The target is a nucleoside phosphorylase domain-containing protein from Bdellovibrio sp.: MASLDVLLVMALKEESQGQFEAAGLNPFYCGMGAAQAAHYLTRWIFEHQPKQIINLGTAGSRLISTGSLVECTSFIQRVPHSFLPLPSTAIEVKPMTKLKAVRCGSADFVEPDVPITKCEIFDMESYAMAFVCQRMNVKFNAVKYISDQSNKNTMQDWKKNLKLSAAELLSCYREII

The starting design is a 77-residue minibinder: QVPFNWALLDALLKTLVEIRRKGLTTERELARAFARHMRAAQAVVRRAGEPPIDEDEAWRILLDRMGLPPTPYRKPS

Predicted starting complex, target first:
Amino acid sequence: MASLDVLLVMALKEESQGQFEAAGLNPFYCGMGAAQAAHYLTRWIFEHQPKQIINLGTAGSRLISTGSLVECTSFIQRVPHSFLPLPSTAIEVKPMTKLKAVRCGSADFVEPDVPITKCEIFDMESYAMAFVCQRMNVKFNAVKYISDQSNKNTMQDWKKNLKLSAAELLSCYREII
Amino acid sequence: QVPFNWALLDALLKTLVEIRRKGLTTERELARAFARHMRAAQAVVRRAGEPPIDEDEAWRILLDRMGLPPTPYRKPS
């Protein structure tokens, strides 16, 4: 029986473009945003008890060039849901790659005008994943391809870059394992 | 659909960790662990001025996370 020591997680099936499956990999797709990611990842971790979760996906940035591949080592929830307490402390993890280390801010919406004082990149789910893993004592690492500049062209740029993003993420993942 | 709540998530995760760590299996054991962590979460939510967590719904979510069929929450005394 193959070991389930490491779970590869992506938010959306679109982020893999079928390339991971063609390479014999089976990413777990947990959905977009804090609630979906937290729900499905918690259930999966409880059932399978993996030692590590590796999140691969896309992110926006107003500071880092589209096409860059980066590793998240600090995670914050940037825009609170209306329900408190909002976790106020960043979650920190030890890097697993030599990629540029960045701080990731997560929110449940695309963030066209959000201040960048505490993070360089933006996504919708990594903080929730990190939170679940920290509470359940699972190692968490995340690598992001910068697909857009977090502006009014975000969705168009994201869609245009999905194939290249998937190829870069797959290549990166193969170097890790 | 229940709105996302960080205090609820924290309570569910702490409960799941306790269940796994102690090998809890009976509904009474599960309910006691759940009630303990839910009491702490409700205190946090109350201090924040938020509506109380729906404990019957939270219990259903807990069982779903464990892969168990839904049963009613029987709050321990």
């Amino acid at each position: 029986m193959a070991s389930l020591d490491v779970l590869l997680v992506m938010a959306l099936k679109e982020e893999s473009q079928g390339q991971f499956e063609a390479a014999g990999l089976n990413p777990f797709y947990c959905g977009m945003g804090a609630a979906q990611a937290a729900h499905y990842l918690t259930r999966w971790i409880f059932e399978h008890q993996p030692k590590q979760i590796i999140n691969l996906g896309t992110a926006g940035s107003r500071l880092i060039s589209t096409g860059s591949l980066v590793e998240c080592t600090s995670f914050i929830q940037r825009v609170p849901h209306s329900f408190l307490p909002l976790p106020s402390t960043a979650i920190e993890v030890k890097p697993m790659t030599k990629l540029k280390a960045v701080r990731c801010g997560s929110a449940d919406f695309v963030e066209p005008d959000v201040p960048i004082t505490k993070c360089e990149i933006f996504d919708m789910e990594s903080y929730a994943m990190a939170f679940v893993c920290q509470r359940m004592n699972v190692k968490f690492n995340a690598v992001k391809y910068i697909s857009d500049q977090s502006n009014k062209n975000t969705m168009q740029d994201w869609k245009k870059n999905l194939k290249l993003s998937a190829a870069e993420l797959l290549s990166c993942y193969r170097e890790i394992i | 659909q229940v709105p996302f709540n960080w205090a609820l998530l924290d309570a569910l995760l702490k409960t799941l960790v306790e269940i796994r760590r102690k090998g809890l299996t009976t509904e009474r054991e599960l309910a006691r662990a759940f009630a303990r962590h839910m009491r702490a979460a409700q205190a946090v939510v109350r201090r924040a001025g938020e509506p109380p967590i729906d404990e019957d719904e939270a219990w259903r979510i807990l069982l779903d996370r464990m892969g168990l069929p839904p049963t009613p929450y029987r709050k321990p005394s």

The target's site spans helical stretches from Ala34 to Phe46 and Tyr127 to Met136, plus a loop from Phe83 to Pro87. The binder meets it mainly with its opening loop and its first and third helices. All structures and outcomes here are computed predictions, untested by experiment.

Each mutant is made from, and compared with, the current lead, the best design so far. Residues belong to the binder unless identified as the target's.

## Positions 4 and 65

What happens with Phe4 to Lys and Arg65 to Lys?

The mutant scores far below the starting design and has no reliable placement. Loop residue Phe4 had touched target Ala34, Ala35 and His81, while Arg65, in the third helix, hydrogen-bonded to target His39. A charge beside the alanines may be costly, though either mutation could be responsible.

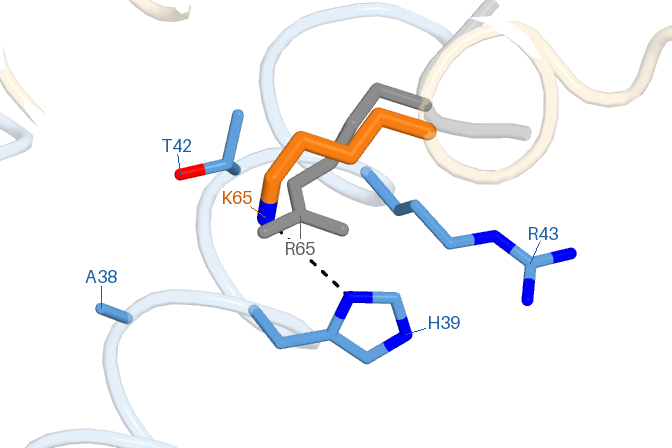
Arg65 to Lys near target His39, Thr42 and Arg43, with the old side chain gray, the new orange and target residues blue. In every panel, a dashed line is a polar contact in that particular model; only those that persist from model to model count as bonds in the text.

## Positions 1 and 30

How do Gln1 to Gly and Leu30 to Arg fare?

They are predicted to strengthen binding, making this mutant the current lead. Neither the chain's first residue nor position 30, in the second helix, steadily touches the target before or after, so contacts do not explain the gain.

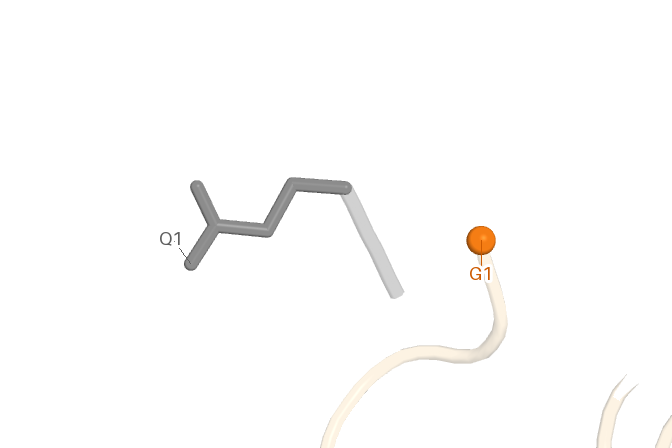
Gln1 to Gly, with the old binder overlaid on the new pose.

## Positions 6 and 9

What follows from Trp6 to Ile and Leu9 to Val?

Predicted binding weakens greatly, and the binder's placement becomes uncertain. In the first helix, Trp6 had nestled among target residues including Pro87, Tyr127 and Phe131, with Leu9 against target Ala38 and Phe131. Smaller side chains probably leave this hydrophobic surface poorly covered.

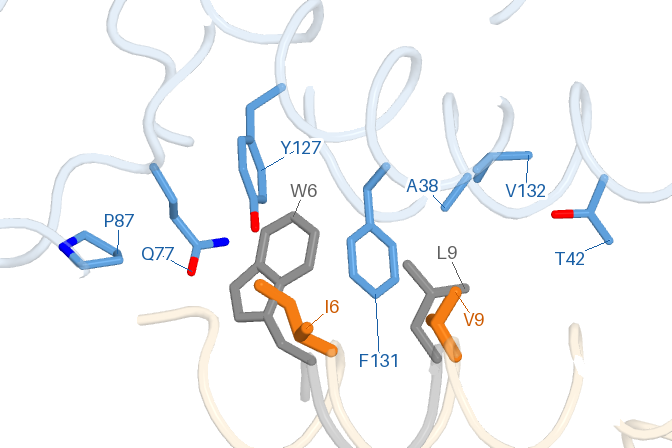
Trp6 to Ile and Leu9 to Val near target Ala38, Tyr127 and Phe131.

## Positions 13 and 16

What about Leu13 to Phe with Leu16 to Phe?

This mutant scores far below the current lead, without a dependable docking. Along the first helix, Leu13 had fitted among target Thr42, Val132 and Met136, and Leu16 against target Phe46. The rigid rings may be too bulky here.

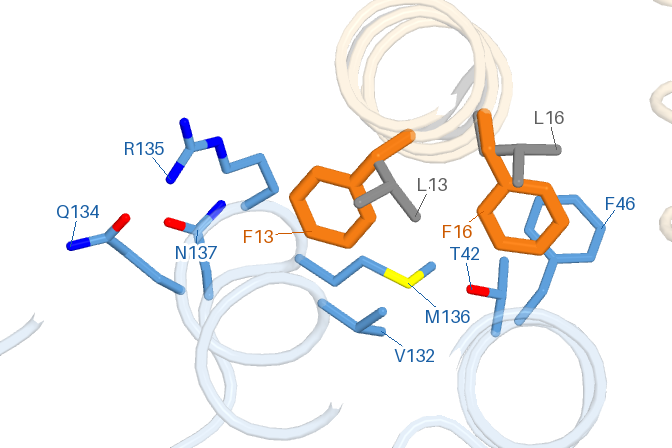
Leu13 to Phe and Leu16 to Phe, overlaid on the earlier pose near target Phe46 and Met136.

## Positions 4 and 64

How does Phe4 to Asn with Asp64 to Glu compare?

It scores far below the current lead and cannot be placed confidently. Asp64, in the third helix, had only grazed target His39 and Arg43, whereas Phe4 covered target Ala34, Ala35 and Phe83. Losing that nonpolar cover is a plausible cause.

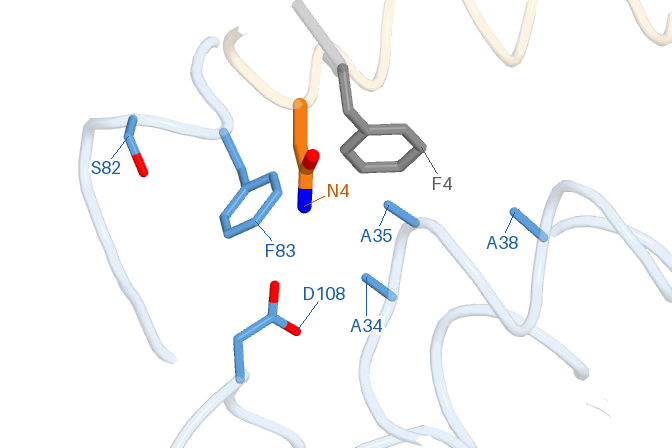
Phe4 to Asn, overlaid on the earlier pose near target Ala34, Ala35 and Phe83.

## Positions 17 and 65

What do Val17 to Leu and Arg65 to Ala do?

They are predicted to weaken binding sharply. Position 17, in the first helix, trades packing against target Met136 for glancing contacts. Ala65 loses arginine's hydrogen bond to target His39 and merely brushes target Arg43 and Phe46. Both losses may contribute.

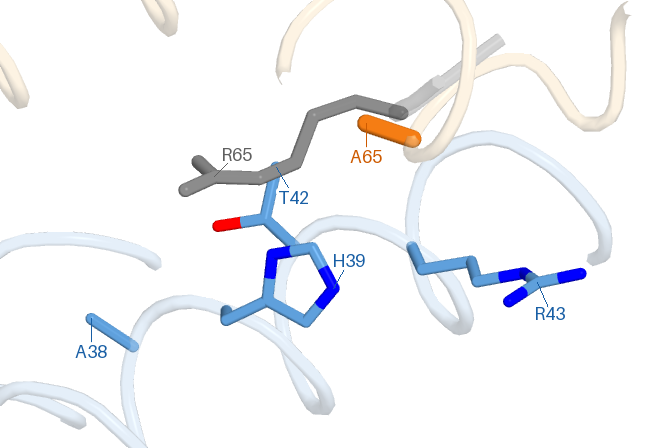
Arg65 to Ala near target His39, Thr42 and Arg43.

## Positions 5 and 66

Where does Asn5 to Met with Met66 to Phe land?

It scores far below the current lead, with no trustworthy pose. Loop residue Asn5 had skimmed the target's Phe83 loop, and Met66, in the third helix, rested against target Phe46. A ring may fit there less easily than flexible methionine.

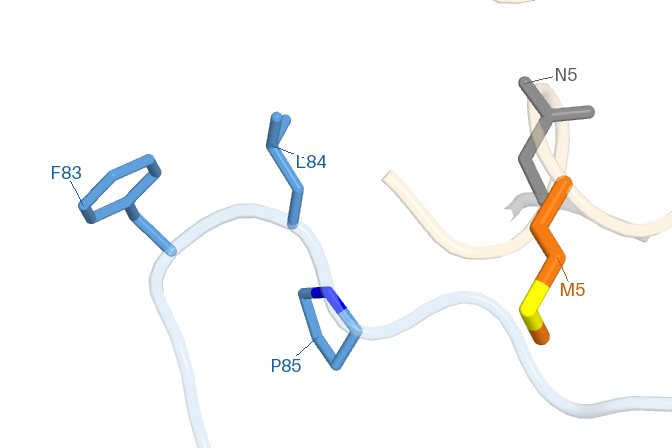
Asn5 to Met near target Phe83, Leu84 and Pro85.

## Positions 5 and 16

What comes of Asn5 to Ile and Leu16 to Ala?

Predicted binding is much weaker, and the pose is unresolved. Alanine probably cannot reach target Phe46 as Leu16 did, although isoleucine might also disturb the light contact with the target's Phe83 loop.

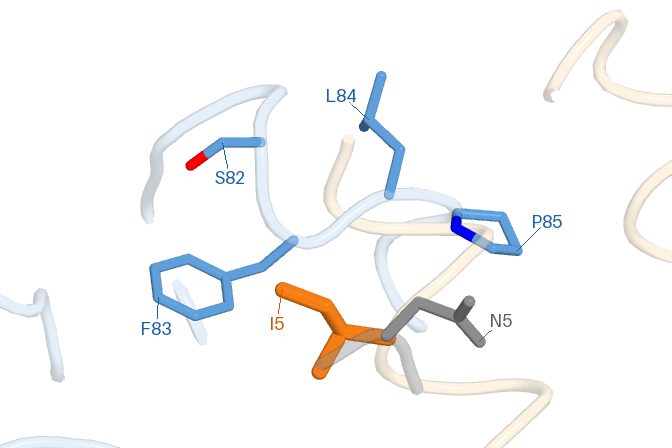
Asn5 to Ile, overlaid on the earlier pose near target Phe83, Leu84 and Pro85.

## Positions 10 and 64

How does the binder respond to Asp10 to Gln and Asp64 to Asn?

It scores far below the current lead and lacks a reliable placement. Both mutations remove a negative charge. Asp10, in the first helix, had formed a salt bridge with target Arg135, probably a greater loss than the faint contacts of Asp64.

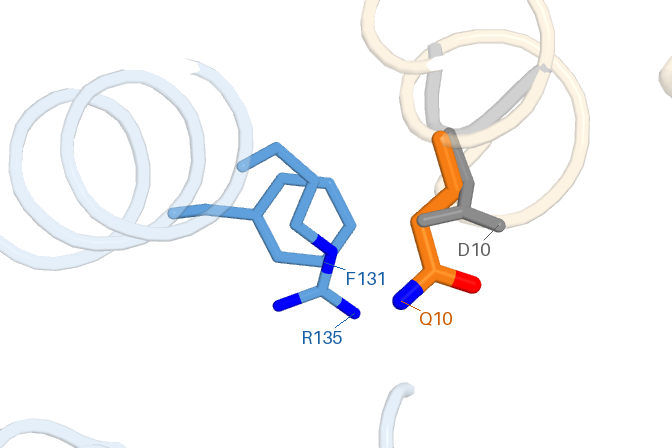
Asp10 to Gln, overlaid on the earlier pose near target Phe131 and Arg135.

## Positions 5 and 20

What is the effect of Asn5 to Ser and Arg20 to Asn?

The pair is predicted to weaken binding greatly, leaving the docking uncertain. Arg20, in the first helix, had lain against target Phe46 and Gln49 and hydrogen-bonded to the former's backbone. Asparagine may be too short for this, but the effect of Ser5 cannot be separated.

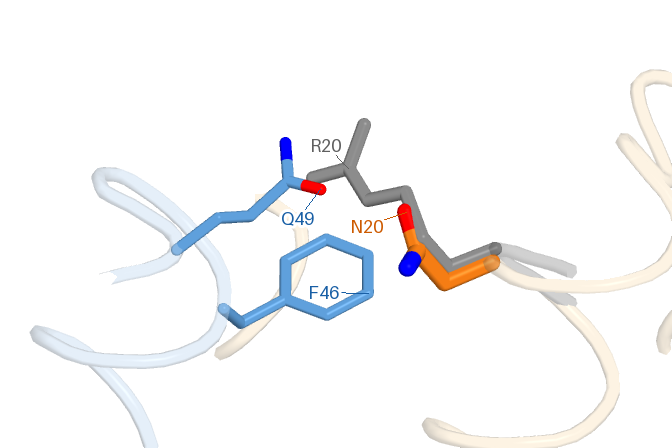
Arg20 to Asn, overlaid on the earlier pose near target Phe46 and Gln49.

## Positions 53 and 65

What happens with Ile53 to Leu and Arg65 to Tyr?

The mutant scores above the current lead and replaces it. Loop position 53 makes no steady target contact either way. Tyr65 keeps the packing against target His39, Thr42 and Arg43 but loses arginine's hydrogen bond. New hydrogen bonds, from Asp64 to target His39 and from Arg20 to target Gln49, may compensate.

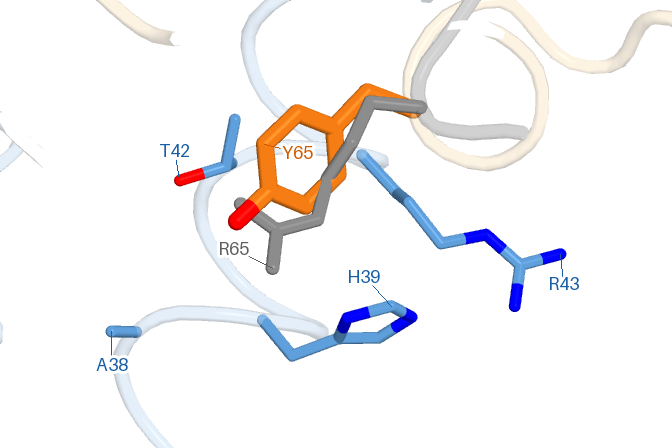
Arg65 to Tyr near target His39, Thr42 and Arg43.

## Positions 4 and 65 again

How do Phe4 to Leu and Tyr65 to Leu fare?

Predicted binding strengthens, and both join the current lead. Leu4 keeps target Ala34 and Ala35 while losing target Ala38, and Leu65 retains tyrosine's partners. Elsewhere, Leu16 gains contact with target Met136. Leucine apparently supplies enough nonpolar surface at both positions without a ring.

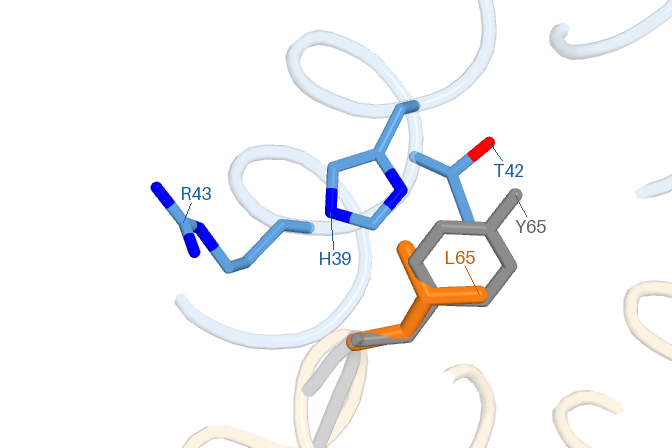
Tyr65 to Leu near target His39, Thr42 and Arg43.

## Positions 7 and 64

What about Ala7 to Ile with Asp64 to Asn?

The mutant scores about level with the current lead and is not kept. Ile7, in the first helix, newly reaches target Pro85 and Leu86. Asn64 replaces the salt bridge to target Arg43 with a hydrogen bond. This tolerance suggests that Gln10 drove the earlier drop involving Asn64, though the background differs.

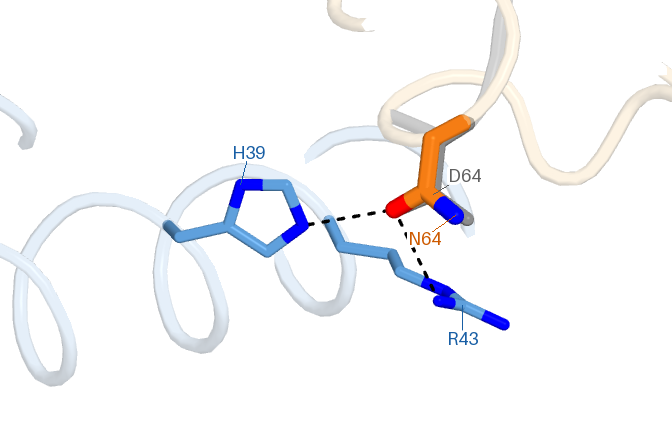
Asp64 to Asn near target His39 and Arg43.

## Positions 44 and 50

What follows from Val44 to Phe and Glu50 to Ala?

Predicted binding is essentially unchanged, so the current lead stays. Position 44, in the second helix, meets target Pro85 with either side chain. Loop position 50 gives up packing against target Phe83 and Leu84, now only grazing the latter. This edge seems tolerant.

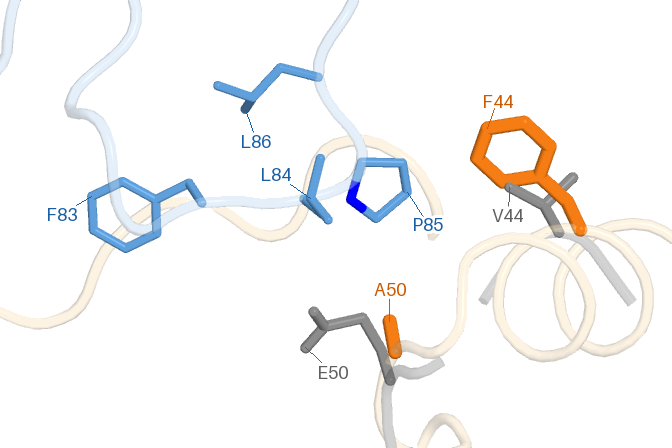
Glu50 to Ala and Val44 to Phe near target Phe83, Leu84 and Pro85.

## Positions 16 and 20

Where does Leu16 to Arg with Arg20 to Asn land?

It scores far below the current lead, with no dependable pose. A charge replaces the leucine that touched nonpolar target Phe46 and Met136, and Asn20 probably cannot keep arginine's hydrogen bonds to target Phe46 and Gln49. Either could account for the drop.

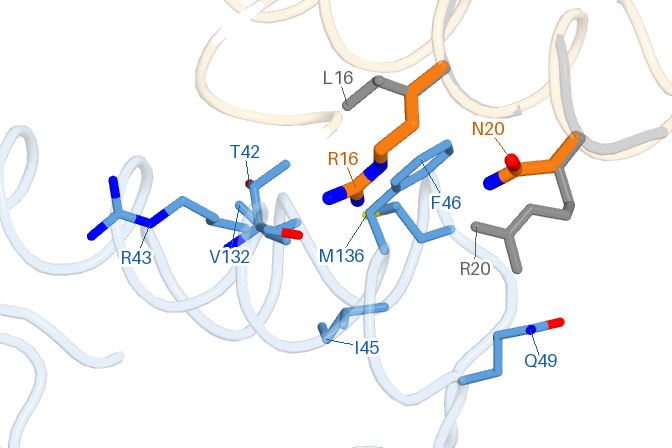
Leu16 to Arg and Arg20 to Asn, overlaid on the earlier pose near target Phe46, Gln49 and Met136.

## Positions 64 and 65

What do Asp64 to Tyr and Leu65 to Asn do?

They are predicted to weaken binding. Tyr64 leans on target Arg43 but loses the salt bridge to it and the hydrogen bond to target His39. Asn65 keeps only target Thr42 among leucine's partners. Together they appear to loosen the third helix's hold.

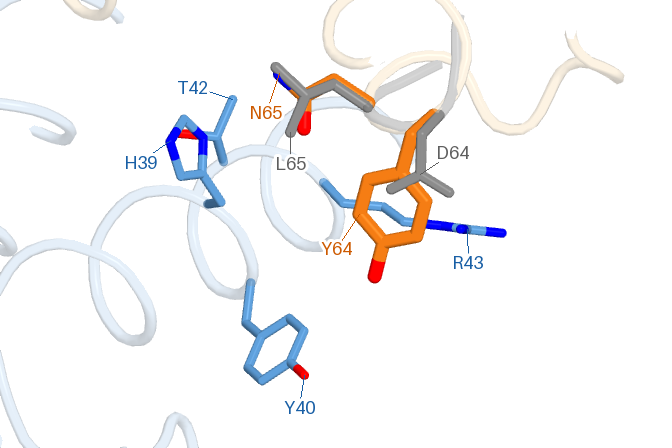
Leu65 to Asn and Asp64 to Tyr near target His39, Thr42 and Arg43.

## Positions 9 and 13

What comes of Leu9 to Tyr and Leu13 to Pro?

The mutant scores about the same as the current lead, which stays. Tyr9 loses target Phe131 but hydrogen-bonds to target His39, while Pro13 retains only target Met136. Proline usually strains a helix, so the contacts do not fully explain this tolerance.

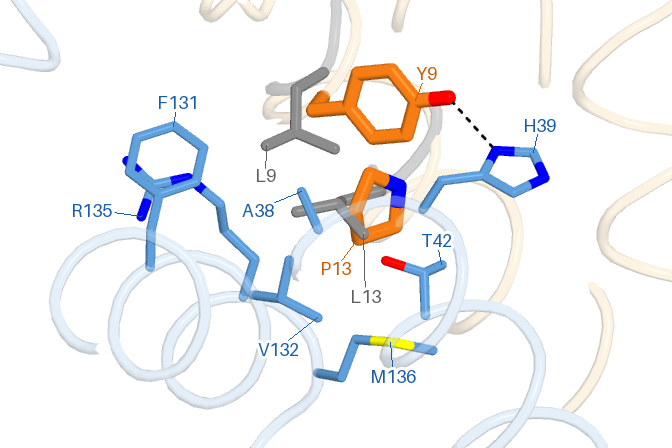
Leu13 to Pro and Leu9 to Tyr near target His39, Phe131 and Met136.

## What the target wants

The best design carries Gln1 to Gly, Phe4 to Leu, Leu30 to Arg, Ile53 to Leu and Arg65 to Leu. It scores far above the start, with a confidently predicted interface: GVPLNWALLDALLKTLVEIRRKGLTTERERARAFARHMRAAQAVVRRAGEPPLDEDEAWRILLDLMGLPPTPYRKPS

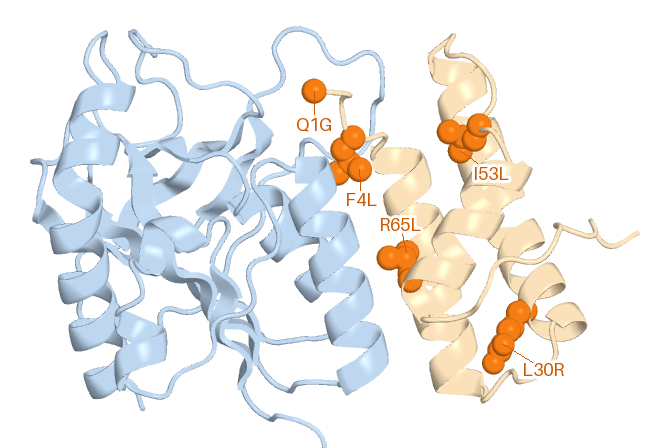
The final complex, with the target pale blue, the binder pale orange and side chains that differ from the start as orange spheres.

Because the mutations come in pairs, individual preferences are inferences. The predictions favor a hydrophobic first helix, with large Trp6 beside target Tyr127 and Phe131, and Leu9, Leu13 and Leu16 continuing toward target Met136 and Phe46. They also favor acidic Asp10 opposite target Arg135, and a long hydrogen-bond donor, Arg20, reaching target Phe46 and Gln49. Leucine suits positions 4 and 65, while position 64 accepts aspartate or asparagine beside target His39 and Arg43.

The predictions argue against polar residues at 4, alanine or asparagine at 65, shrinking Trp6 or Arg20, neutralizing Asp10, and replacing Leu16. Every mutant at Asn5 or Met66 also scores poorly, whereas positions 7, 44 and 50 appear to leave room for variation.